Designing a Minibinder Against Glutathione S-Transferase 1

The target is glutathione S-transferase 1 from Eumeta variegata, one of a family of enzymes that attach glutathione to reactive compounds. The binding site spans several helices and loops, mixing hydrophobic side chains with polar and charged ones.

Target sequence: MRTLVLHGFSASPPVRAVMMVGDMLGLKFEYVEPDLIAGDLAKPEYAAKNPMKTIPLLEDGDFSLSDSHAIVIYLLSKYGADNKEILYPSDHRDRAVLHQRMFFDTGILFPRMRAVTLPAFLGQTSGYTDEQKAQIEDAYGMLEGYLQKSPYVAGNHLTLADICVGATATSLHELIPVDADRFPNTAAWLNRISTEECFVKQNAPGCAALATIIKTNWKKKKGE

Starting binder, 64 residues in three helices with a short tail: MKTRRERAEEILEIFKEVFKEDPELFKKVYGVDLDDIDDDEDPEELVERMLEDAKKVALAILNH

Computed backbone of the complex, before any changes:
């Protein structure tokens, strides 16, 4: 049996999305935690497989793939079996909507989270600004628009879109909480996905870890 | 007014308080054993090194 190797660190929301899909599919990863401080991602062998020098990186034999959105689609397509149609529906319209929600995560939600978290992680900020909060709440409003139409971001049940968007959104919620009065369907959705077994097992610990790191760096900067 | 050393010492106390329940996470992100923070190392230099190490972690995990 071929071994699936996942290079990651669970504080990373994209890594958590891959871990959640692996859990739902019953896949066994050989989990490799690179020494990020030692520069393992910059080593020639790693960079040859992923020129972005990021995690996650999936290896399936001699096939390597980066970016969590591409990885989870690959895993569903190849290993999904009975779960494939549920998590990654084949209907042209349903799939197009699912892909659009994944592009919303990549193009809007995650970059706005990164704008807050990266400077904090670097020790440069003591909290979020009014402008950063406004940008995040603007994205929550877009989520609310999707979730007014269905209980999950891309339809009536959990799909790959909820896993990817959810990994990002749960980390954001720890830092800039969703206002349930303004975004009631988004708040309900967050509660709903947080009780899913894959989120409890594979998302919650890393989500807490990232929040701890960011909030501690905010406290450190405040003390200066 | 606090000195730079006093500020660094306060920062290290914040880290110790927050990460006492997860010293493995602290080592993975900041590159230092939590038990070694009270070492003789200059606290300003230690905090600077910890943040430089954390930068490498951030660049890996806050991207796809």
């Amino acid at each position: 049996m071929r071994t699936l190797v996942l290079h990651g660190f669970s504080a990373s929301p994209p890594v958590r999305a891959v871990m959640m899909v692996g859990d739902m599919l019953g896949l066994k990863f050989e989990y490799v935690e690179p020494d990020l401080i030692a520069g393992d991602l910059a080593k020639p062998e790693y960079a040859a497989k992923n020129p972005m020098k990021t995690i996650p990186l999936l290896e399936d034999g001699d096939f390597s793939l980066s970016d969590s959105h591409a990885i989870v689609i690959y895993l569903l397509s190849k290993y999904g079996a009975d779960n494939k149609e549920i998590l990654y529906p084949s209907d042209h319209r349903d799939r197009a909507v699912l892909h659009q929600r994944m592009f919303f995560d990549t193009g809007i939600l995650f970059p706005r989270m990164r704008a807050v978290t990266l400077p904090a992680f670097l020790g440069q900020t003591s909290g979020y600004t009014d402008e950063q909060k406004a940008q995040i709440e603007d994205a929550y409003g877009m989520l609310e628009g999707y979730l007014q139409k269905s209980p999950y971001v891309a339809g009536n049940h959990l799909t790959l879109a909820d896993i990817c968007v959810g990994a990002t959104a749960t980390s954001l919620h720890e830092l800039i909480p969703v206002d349930a009065d303004r975004f009631p369907n988004t708040a309900a959705w967050l509660n709903r996905i947080s009780t899913e077994e894959c989120f409890v097992k594979q998302n919650a610990p890393g989500c807490a870890a990232l929040a701890t790191i960011i909030k501690t760096n905010w406290k450190k900067k405040k003390g200066e | 007014m606090k000195t730079r050393r006093e500020r660094a010492e306060e920062i290290l106390e914040i880290f110790k308080e927050v990460f006492k329940e997860d010293p493995e996470l602290f080592k993975k992100v900041y590159g230092v054993d939590l038990d070694d923070i009270d070492d003789d190392e200059d606290p300003e230099e230690l905090v600077e090194r910890m943040l430089e190490d954390a930068k490498k972690v951030a660049l890996a995990i806050l991207n796809h």

All structures and binding changes here come from computer prediction, with nothing measured in the lab. Each trial edits the working design, the best binder so far. Edits come in pairs, so neither can be judged alone. Residues are the binder's unless marked as the target's.

1. What does Tyr30→Leu/Ala58→Phe do to the starting binder? Prediction: the modelled interface deteriorates sharply. Tyr30, in helix 2, originally hydrogen-bonds to target Asn217, and Ala58, in helix 3, rests against target Phe121. The variant cannot be placed reliably, so its contacts are unknown. Leucine lacks the hydroxyl, and phenylalanine may be too bulky. The starting binder remains the working design.

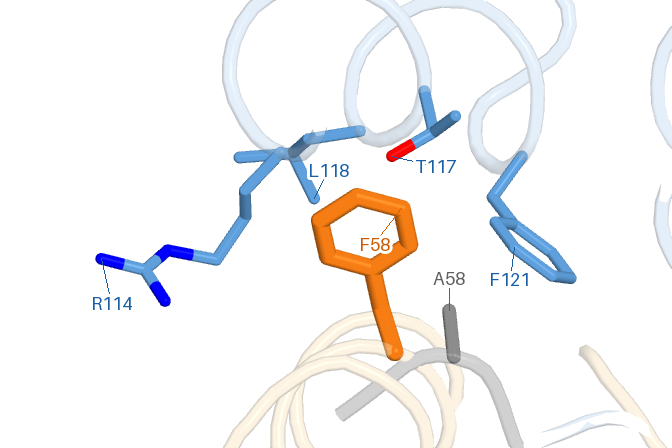
Ala58→Phe near target Arg114, Thr117, Leu118 and Phe121, with the old side chain gray, the new one orange and target residues blue. Here and below, any dashes link polar atoms that lie close in one sampled model; the text goes by what most predictions agree on, which may be fewer bonds.

2. How does Lys55→Ala/Asn63→Gly fare? Prediction: affinity is expected to increase. Shortening position 55 in helix 3 leaves only a light touch on target Leu122. In the tail, glycine gives up asparagine's hydrogen bond to target Arg114, while a backbone hydrogen bond appears between Ala60 and target Ile55. Smaller residues may let the backbone settle more comfortably. Both edits enter the working design.

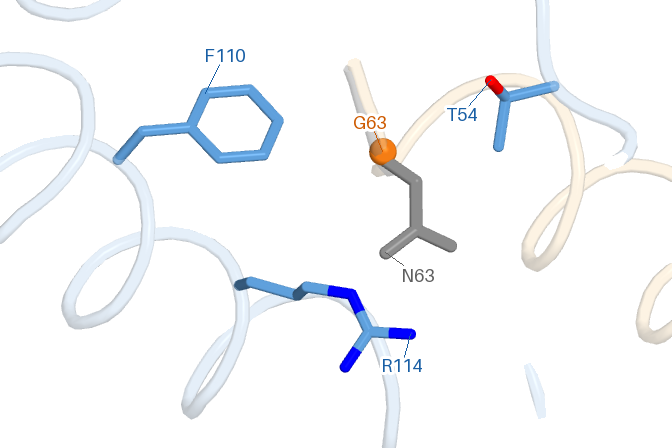
Asn63→Gly beside target Thr54, Phe110 and Arg114.

3. What follows from Lys28→Met/Asp53→Glu? Prediction: a large loss. Methionine in helix 2 still lies against target Phe9 but, being uncharged, cannot keep lysine's salt bridge to target Glu33. Glu53 touches target Ile37 as aspartate did, yet nearby Lys56 loses its hydrogen bond to that residue's backbone. These missing polar links plausibly explain the drop, and the pair is discarded.

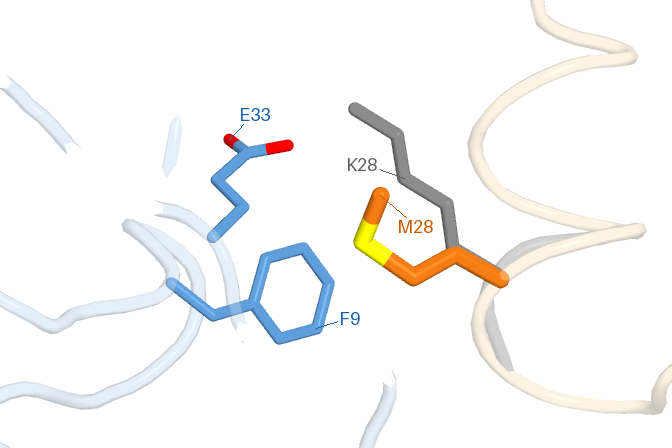
Lys28→Met with target Phe9 and Glu33.

4. And Asp53→Asn/Ala58→Gly? Prediction: the modelled interaction gets stronger. Asn53 stays against hydrophobic target Ile37, now without a charge. Gly58 only grazes target Phe121, while Ala55 and Leu59 now pack against target Leu122 and Leu118, respectively. Removing a methyl group may let helix 3 seat its neighboring side chains better. Both edits are carried forward.

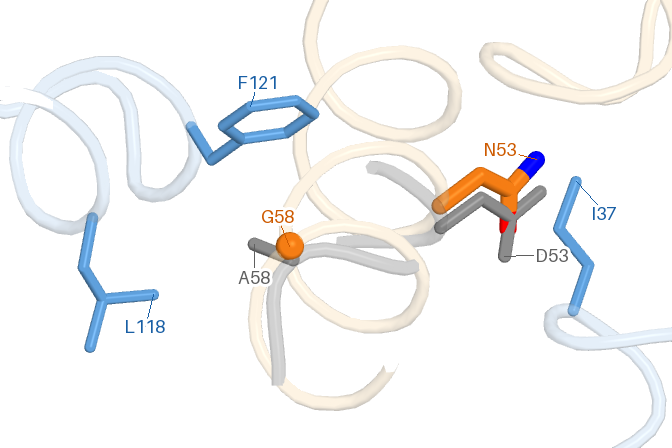
Ala58→Gly and Asp53→Asn near target Ile37, Leu118 and Phe121.

5. Where does Asn53→Gln/Ala55→Val lead? Prediction: the modelled interface deteriorates. The larger side chains keep the same partners, target Ile37 and Leu122, so the contacts offer no clear explanation. Valine's branched shape is generally less comfortable in a helix than alanine's, which could contribute. Neither edit is kept.

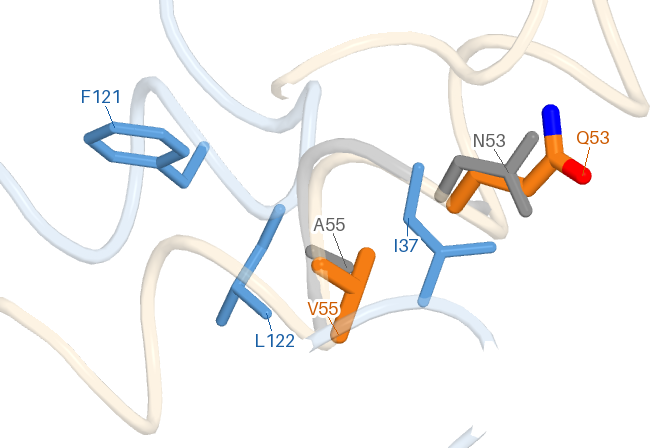
Ala55→Val and Asn53→Gln near target Ile37, Phe121 and Leu122.

6. What about Lys28→Ala/Tyr30→Asp in helix 2? Prediction: the modelled interaction gets much weaker. Ala28 still touches target Phe9 but forms no salt bridge with target Glu33. Asp30 loses tyrosine's hydrogen bond to target Asn217 and finds no lasting partner. Both replacements are shorter, and the helix seems to lose its polar anchors. The working design stands.

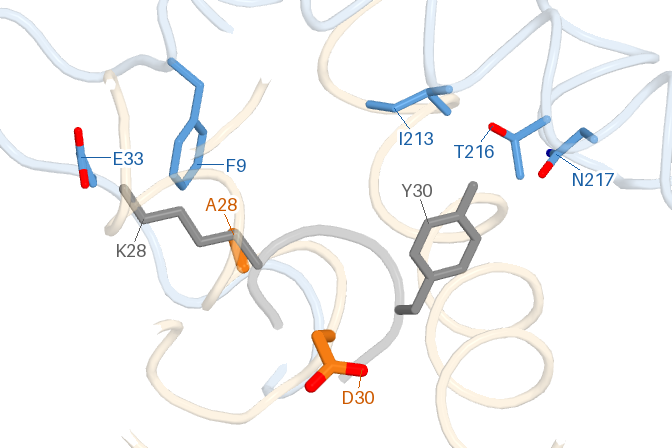
Lys28→Ala and Tyr30→Asp with target Phe9, Glu33 and Asn217.

7. How does helix 1 respond to Ile11→Lys/Phe15→Ile? Prediction: the pair is expected to reduce affinity greatly. Both original side chains pack against target Lys220. Lys11 instead hydrogen-bonds to the backbone of target Asn217, and Ile15 reaches only target Thr216. The new bond probably cannot repay the lost packing along the lysine's hydrocarbon stem. The edits are dropped.

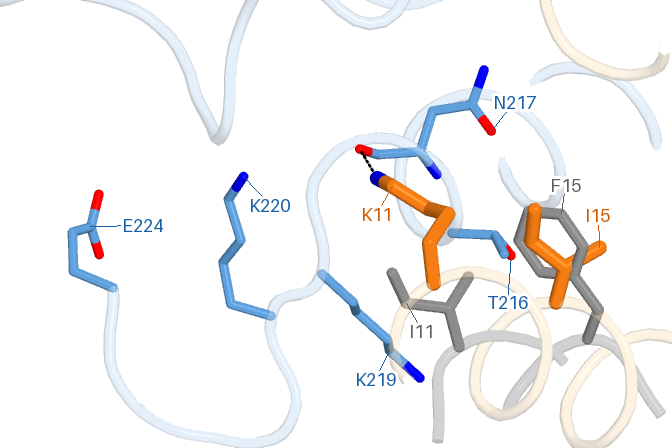
Ile11→Lys and Phe15→Ile near target Thr216, Asn217 and Lys220.

8. What comes of Arg7→Lys/Val29→Met? Prediction: a loss in modelled affinity. In helix 1, Lys7 gives up arginine's contact with target Glu224. In helix 2, Met29 keeps valine's partners, target Phe9 and Ile213, and adds target Phe121. Touching more of the target does not guarantee a better fit, though either edit could be responsible. Neither is retained.

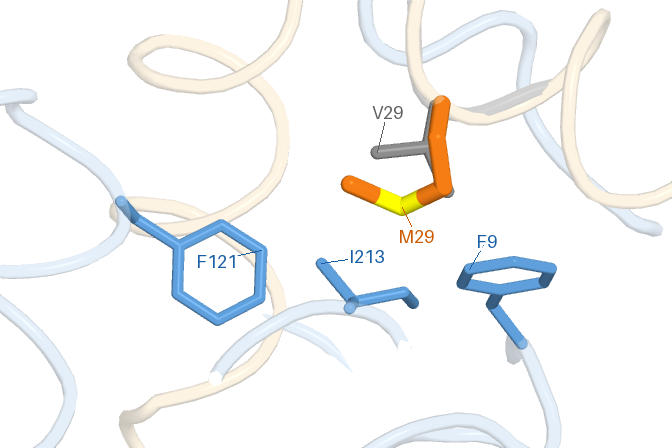
Val29→Met among target Phe9, Phe121 and Ile213.

9. Suppose helix 3 takes Ala55→Glu/Ala60→Phe? Prediction: modelled affinity decreases steeply. Glu55 puts a charge against hydrophobic target Leu122. Phe60 keeps alanine's contact with target Leu36 and adds Leu41, but loses the backbone hydrogen bond to target Ile55. Val57 also leaves target Phe9, suggesting that added bulk shifts the helix. Both alanines stay.

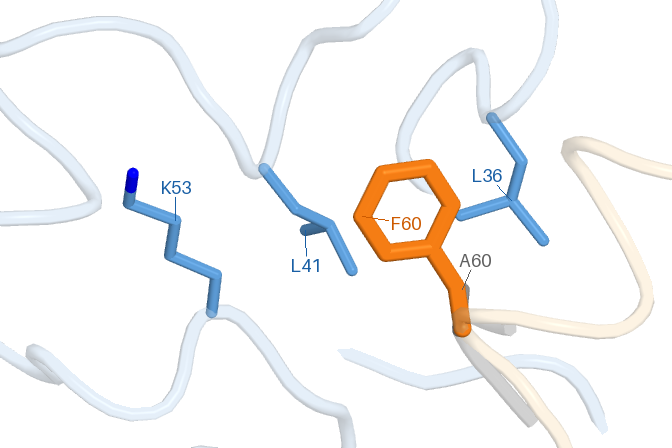
Ala60→Phe beside target Leu36, Leu41 and Lys53.

10. What does Leu51→Met/Ala54→Ser do in the same helix? Prediction: the modelled interface improves. Met51 keeps leucine's packing on target Lys220 and extends to target Asn217. Where alanine made only slight contact, Ser54 hydrogen-bonds to target Asn217 and the backbone of target Phe121. Ala55 gains a backbone bond to that phenylalanine too. A small hydroxyl appears well suited to bridging these parts of the site. The pair joins the working design.

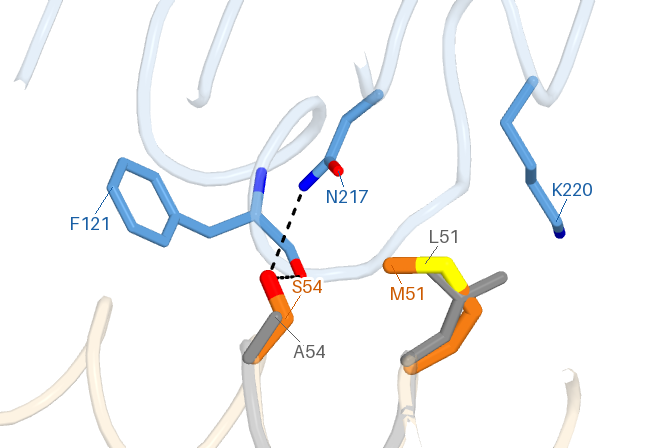
Leu51→Met and Ala54→Ser with target Phe121, Asn217 and Lys220.

11. How about Tyr30→Phe/Gly58→Gln? Prediction: the modelled interaction gets weaker. Phe30 touches target Asn217 but lacks the hydroxyl to hydrogen-bond with it. Gln58 presses on target Phe121, which glycine only brushed, while Leu59 leaves target Leu118 and Ala60 loses its backbone bond to target Ile55. Both the missing hydroxyl and crowding at 58 are plausible causes. The edits are set aside.

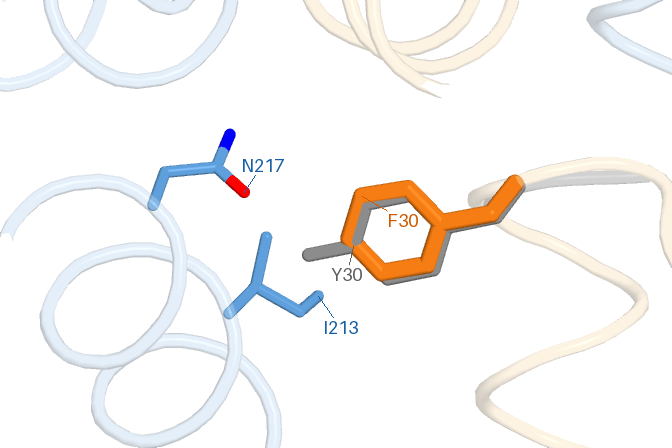
Tyr30→Phe next to target Ile213 and Asn217.

12. What happens with Phe15→Tyr/Val57→Ala? Prediction: modelled affinity is essentially unchanged. Tyr15 preserves the ring's packing on target Thr216 and Lys220 and adds a hydrogen bond to target Asn217. Ala57 keeps target Leu36 but loses target Phe9, and helix 3 sheds hydrogen bonds at Lys56 and Ala60. Gains and losses may cancel. The working design is left as it is.

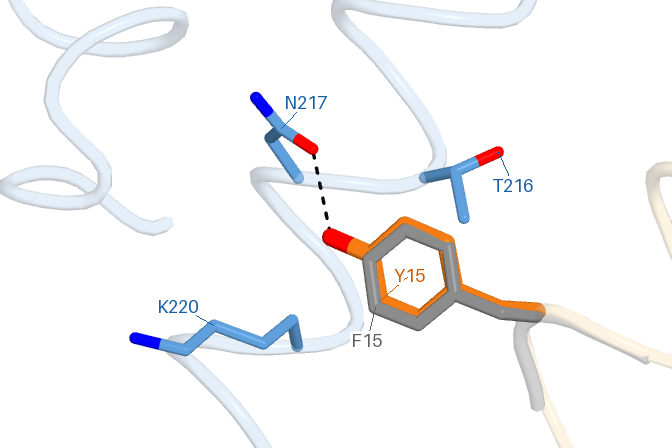
Phe15→Tyr with target Thr216, Asn217 and Lys220.

13. And if the edits are Lys56→Asn/Gly58→Val? Prediction: a large loss. The shorter Asn56 gives up lysine's packing and hydrogen bond at target Ile37. Val58 packs against target Leu118 and Phe121, but Leu59 loses the former and Ala55 its backbone bond to the latter. Again, a side chain at 58 seems to displace its neighbors. Neither edit survives.

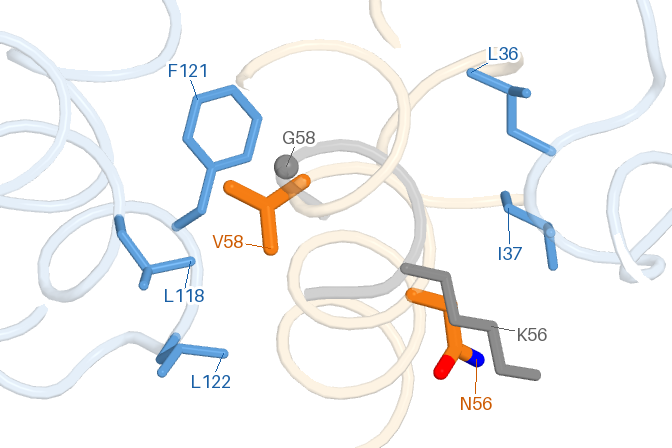
Gly58→Val and Lys56→Asn near target Ile37, Leu118 and Phe121.

14. What is the effect of Ile14→Val/Val29→Lys? Prediction: the modelled interface deteriorates badly. Val14 in helix 1 hardly reaches target Lys219, against which isoleucine packed. Lys29 leaves target Phe9, meets target Phe121, and hydrogen-bonds to target Asn217 and the backbone of target Ile213. Those bonds may not offset putting a long, charged side chain in hydrophobic surroundings. The pair is rejected.

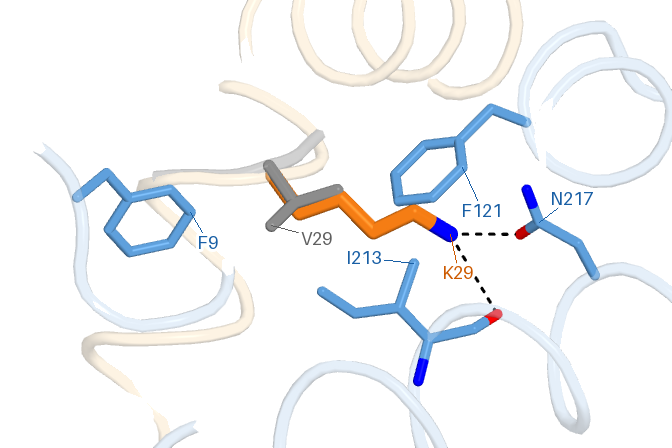
Val29→Lys among target Phe9, Phe121, Ile213 and Asn217.

15. How does Ile11→Leu/Phe15→Leu compare? Prediction: affinity is expected to decrease. Leu11 keeps its contact with target Lys220, but Leu15 loses it, retaining only target Thr216. Ile14 and Val18 also slip off target Lys219 and Thr216, respectively. With trials 7 and 12, this suggests that position 15 benefits from an aromatic ring's reach. The working design is unchanged.

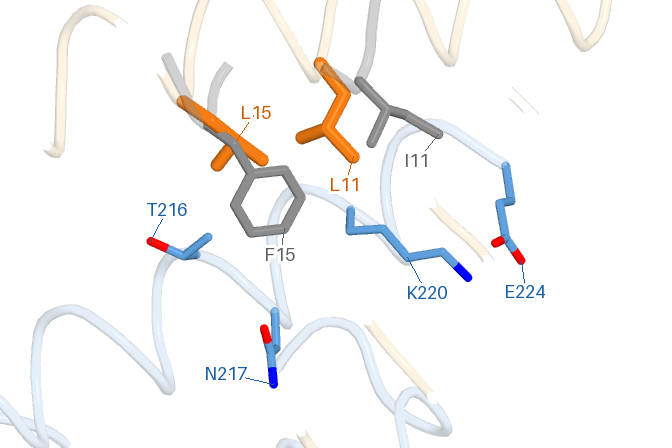
Phe15→Leu and Ile11→Leu near target Thr216, Asn217 and Lys220.

16. What results from Ala60→Lys/His64→Ala? Prediction: a severe loss. In the working design, Ala60 rests on target Leu36, while the terminal His64 packs against target Pro14, Asp67, His69 and Phe110 and hydrogen-bonds to target Ser68. No dependable binding arrangement emerges for the variant. Removing the ring may release the tail, and lysine may crowd position 60. Both edits are discarded.

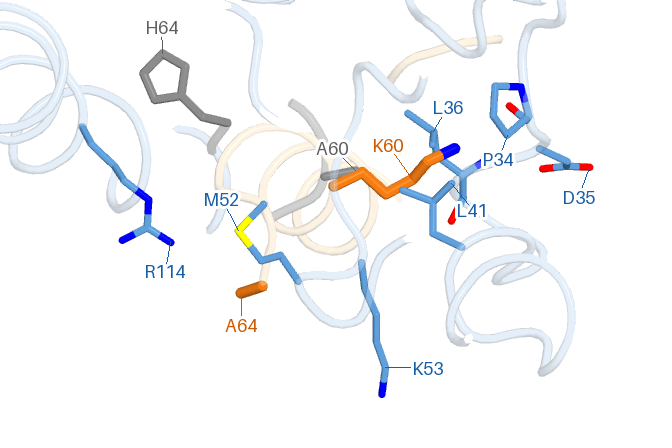
His64→Ala and Ala60→Lys, overlaid on the working design's pose, with target Leu36, Leu41, Lys53 and Arg114.

17. What about Ser54→Trp/Gly63→Trp? Prediction: the modelled interaction gets far weaker. Trp54 spreads over target Ala120, Phe121, Gly123, Ile213 and Asn217 but loses serine's hydrogen bonds, and Ala55 loses its backbone bond to target Phe121. Trp63 packs on target Thr54 and Arg114, where glycine made little contact. The rings probably demand more room than the site offers, and neither is kept.

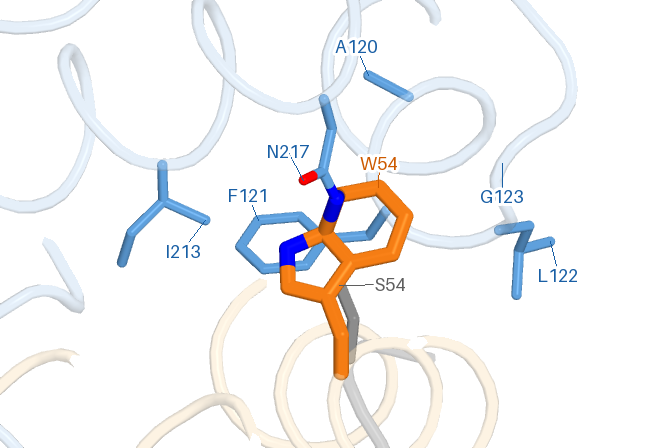
Ser54→Trp against target Ala120, Phe121, Gly123, Ile213 and Asn217.

18. Where does Phe19→His/Tyr30→Gln take the binder? Prediction: modelled affinity decreases sharply. The more polar His19, in helix 1, loses phenylalanine's packing on target Thr212 and Thr216. Gln30 keeps a hydrogen bond to target Asn217 and adds one to target Lys220. Hydrogen bonding at 30 is therefore not enough to rescue this pair; either lost ring may matter. The edits are not adopted.

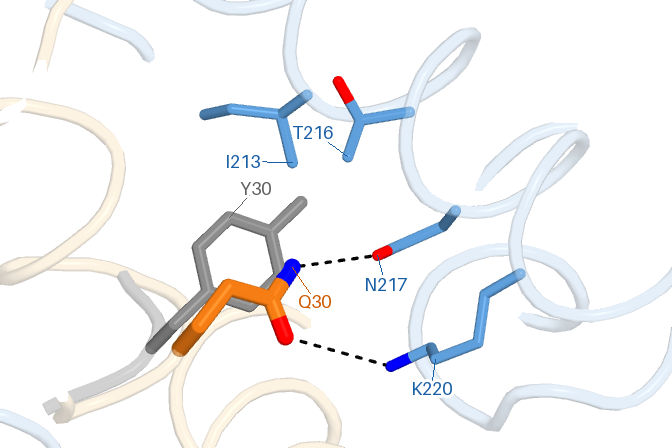
Tyr30→Gln with target Ile213, Thr216, Asn217 and Lys220.

The best design is the one from trial 10, carrying Leu51→Met/Asp53→Asn/Ala54→Ser/Lys55→Ala/Ala58→Gly/Asn63→Gly. Its interface is modelled with confidence, and its predicted gain over the start is large.

Final sequence: MKTRRERAEEILEIFKEVFKEDPELFKKVYGVDLDDIDDDEDPEELVERMMENSAKVGLAILGH

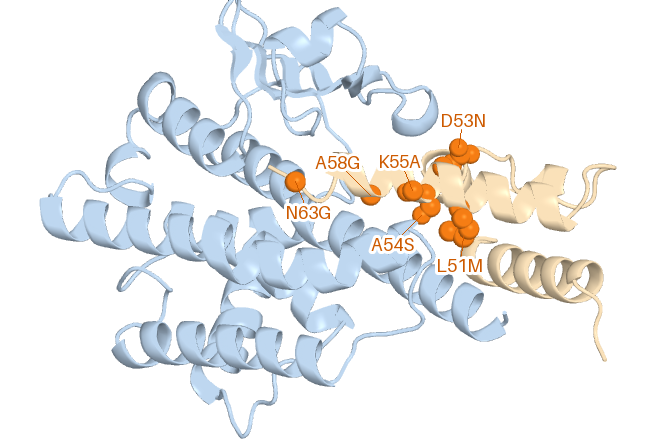
The whole final complex, with the target pale blue, the binder pale orange and side chains that differ from the start as orange spheres.

What does this target want from a binder? In helix 1, the predictions favor hydrophobic packing along target Thr212 to Lys220, with isoleucines at 11 and 14 and aromatic rings at 15 and 19. In helix 2, they favor Lys28 paired with target Glu33, compact Val29 against target Phe9 and Ile213, and Tyr30 offering both a ring and a hydrogen bond to target Asn217.

In helix 3 and the tail, they favor flexible Met51, short and neutral Asn53, hydrogen-bonding Ser54 and Lys56, alanines at 55 and 60, and glycines at 58 and 63. The small residues seem to leave room for backbone hydrogen bonds and for Val57, Leu59, Ile61 and Leu62 to pack around target Phe9, Leu36, Leu118 and Phe121, with His64 holding the tail. Ile61 and Leu62 were never edited, so their role rests on modelled contacts alone.

With the caution that every edit had a partner, the predictions argue against bulk at 54, 55, 58, 60 and 63, charges on hydrophobic patches, and giving up the salt bridge or the aromatic rings.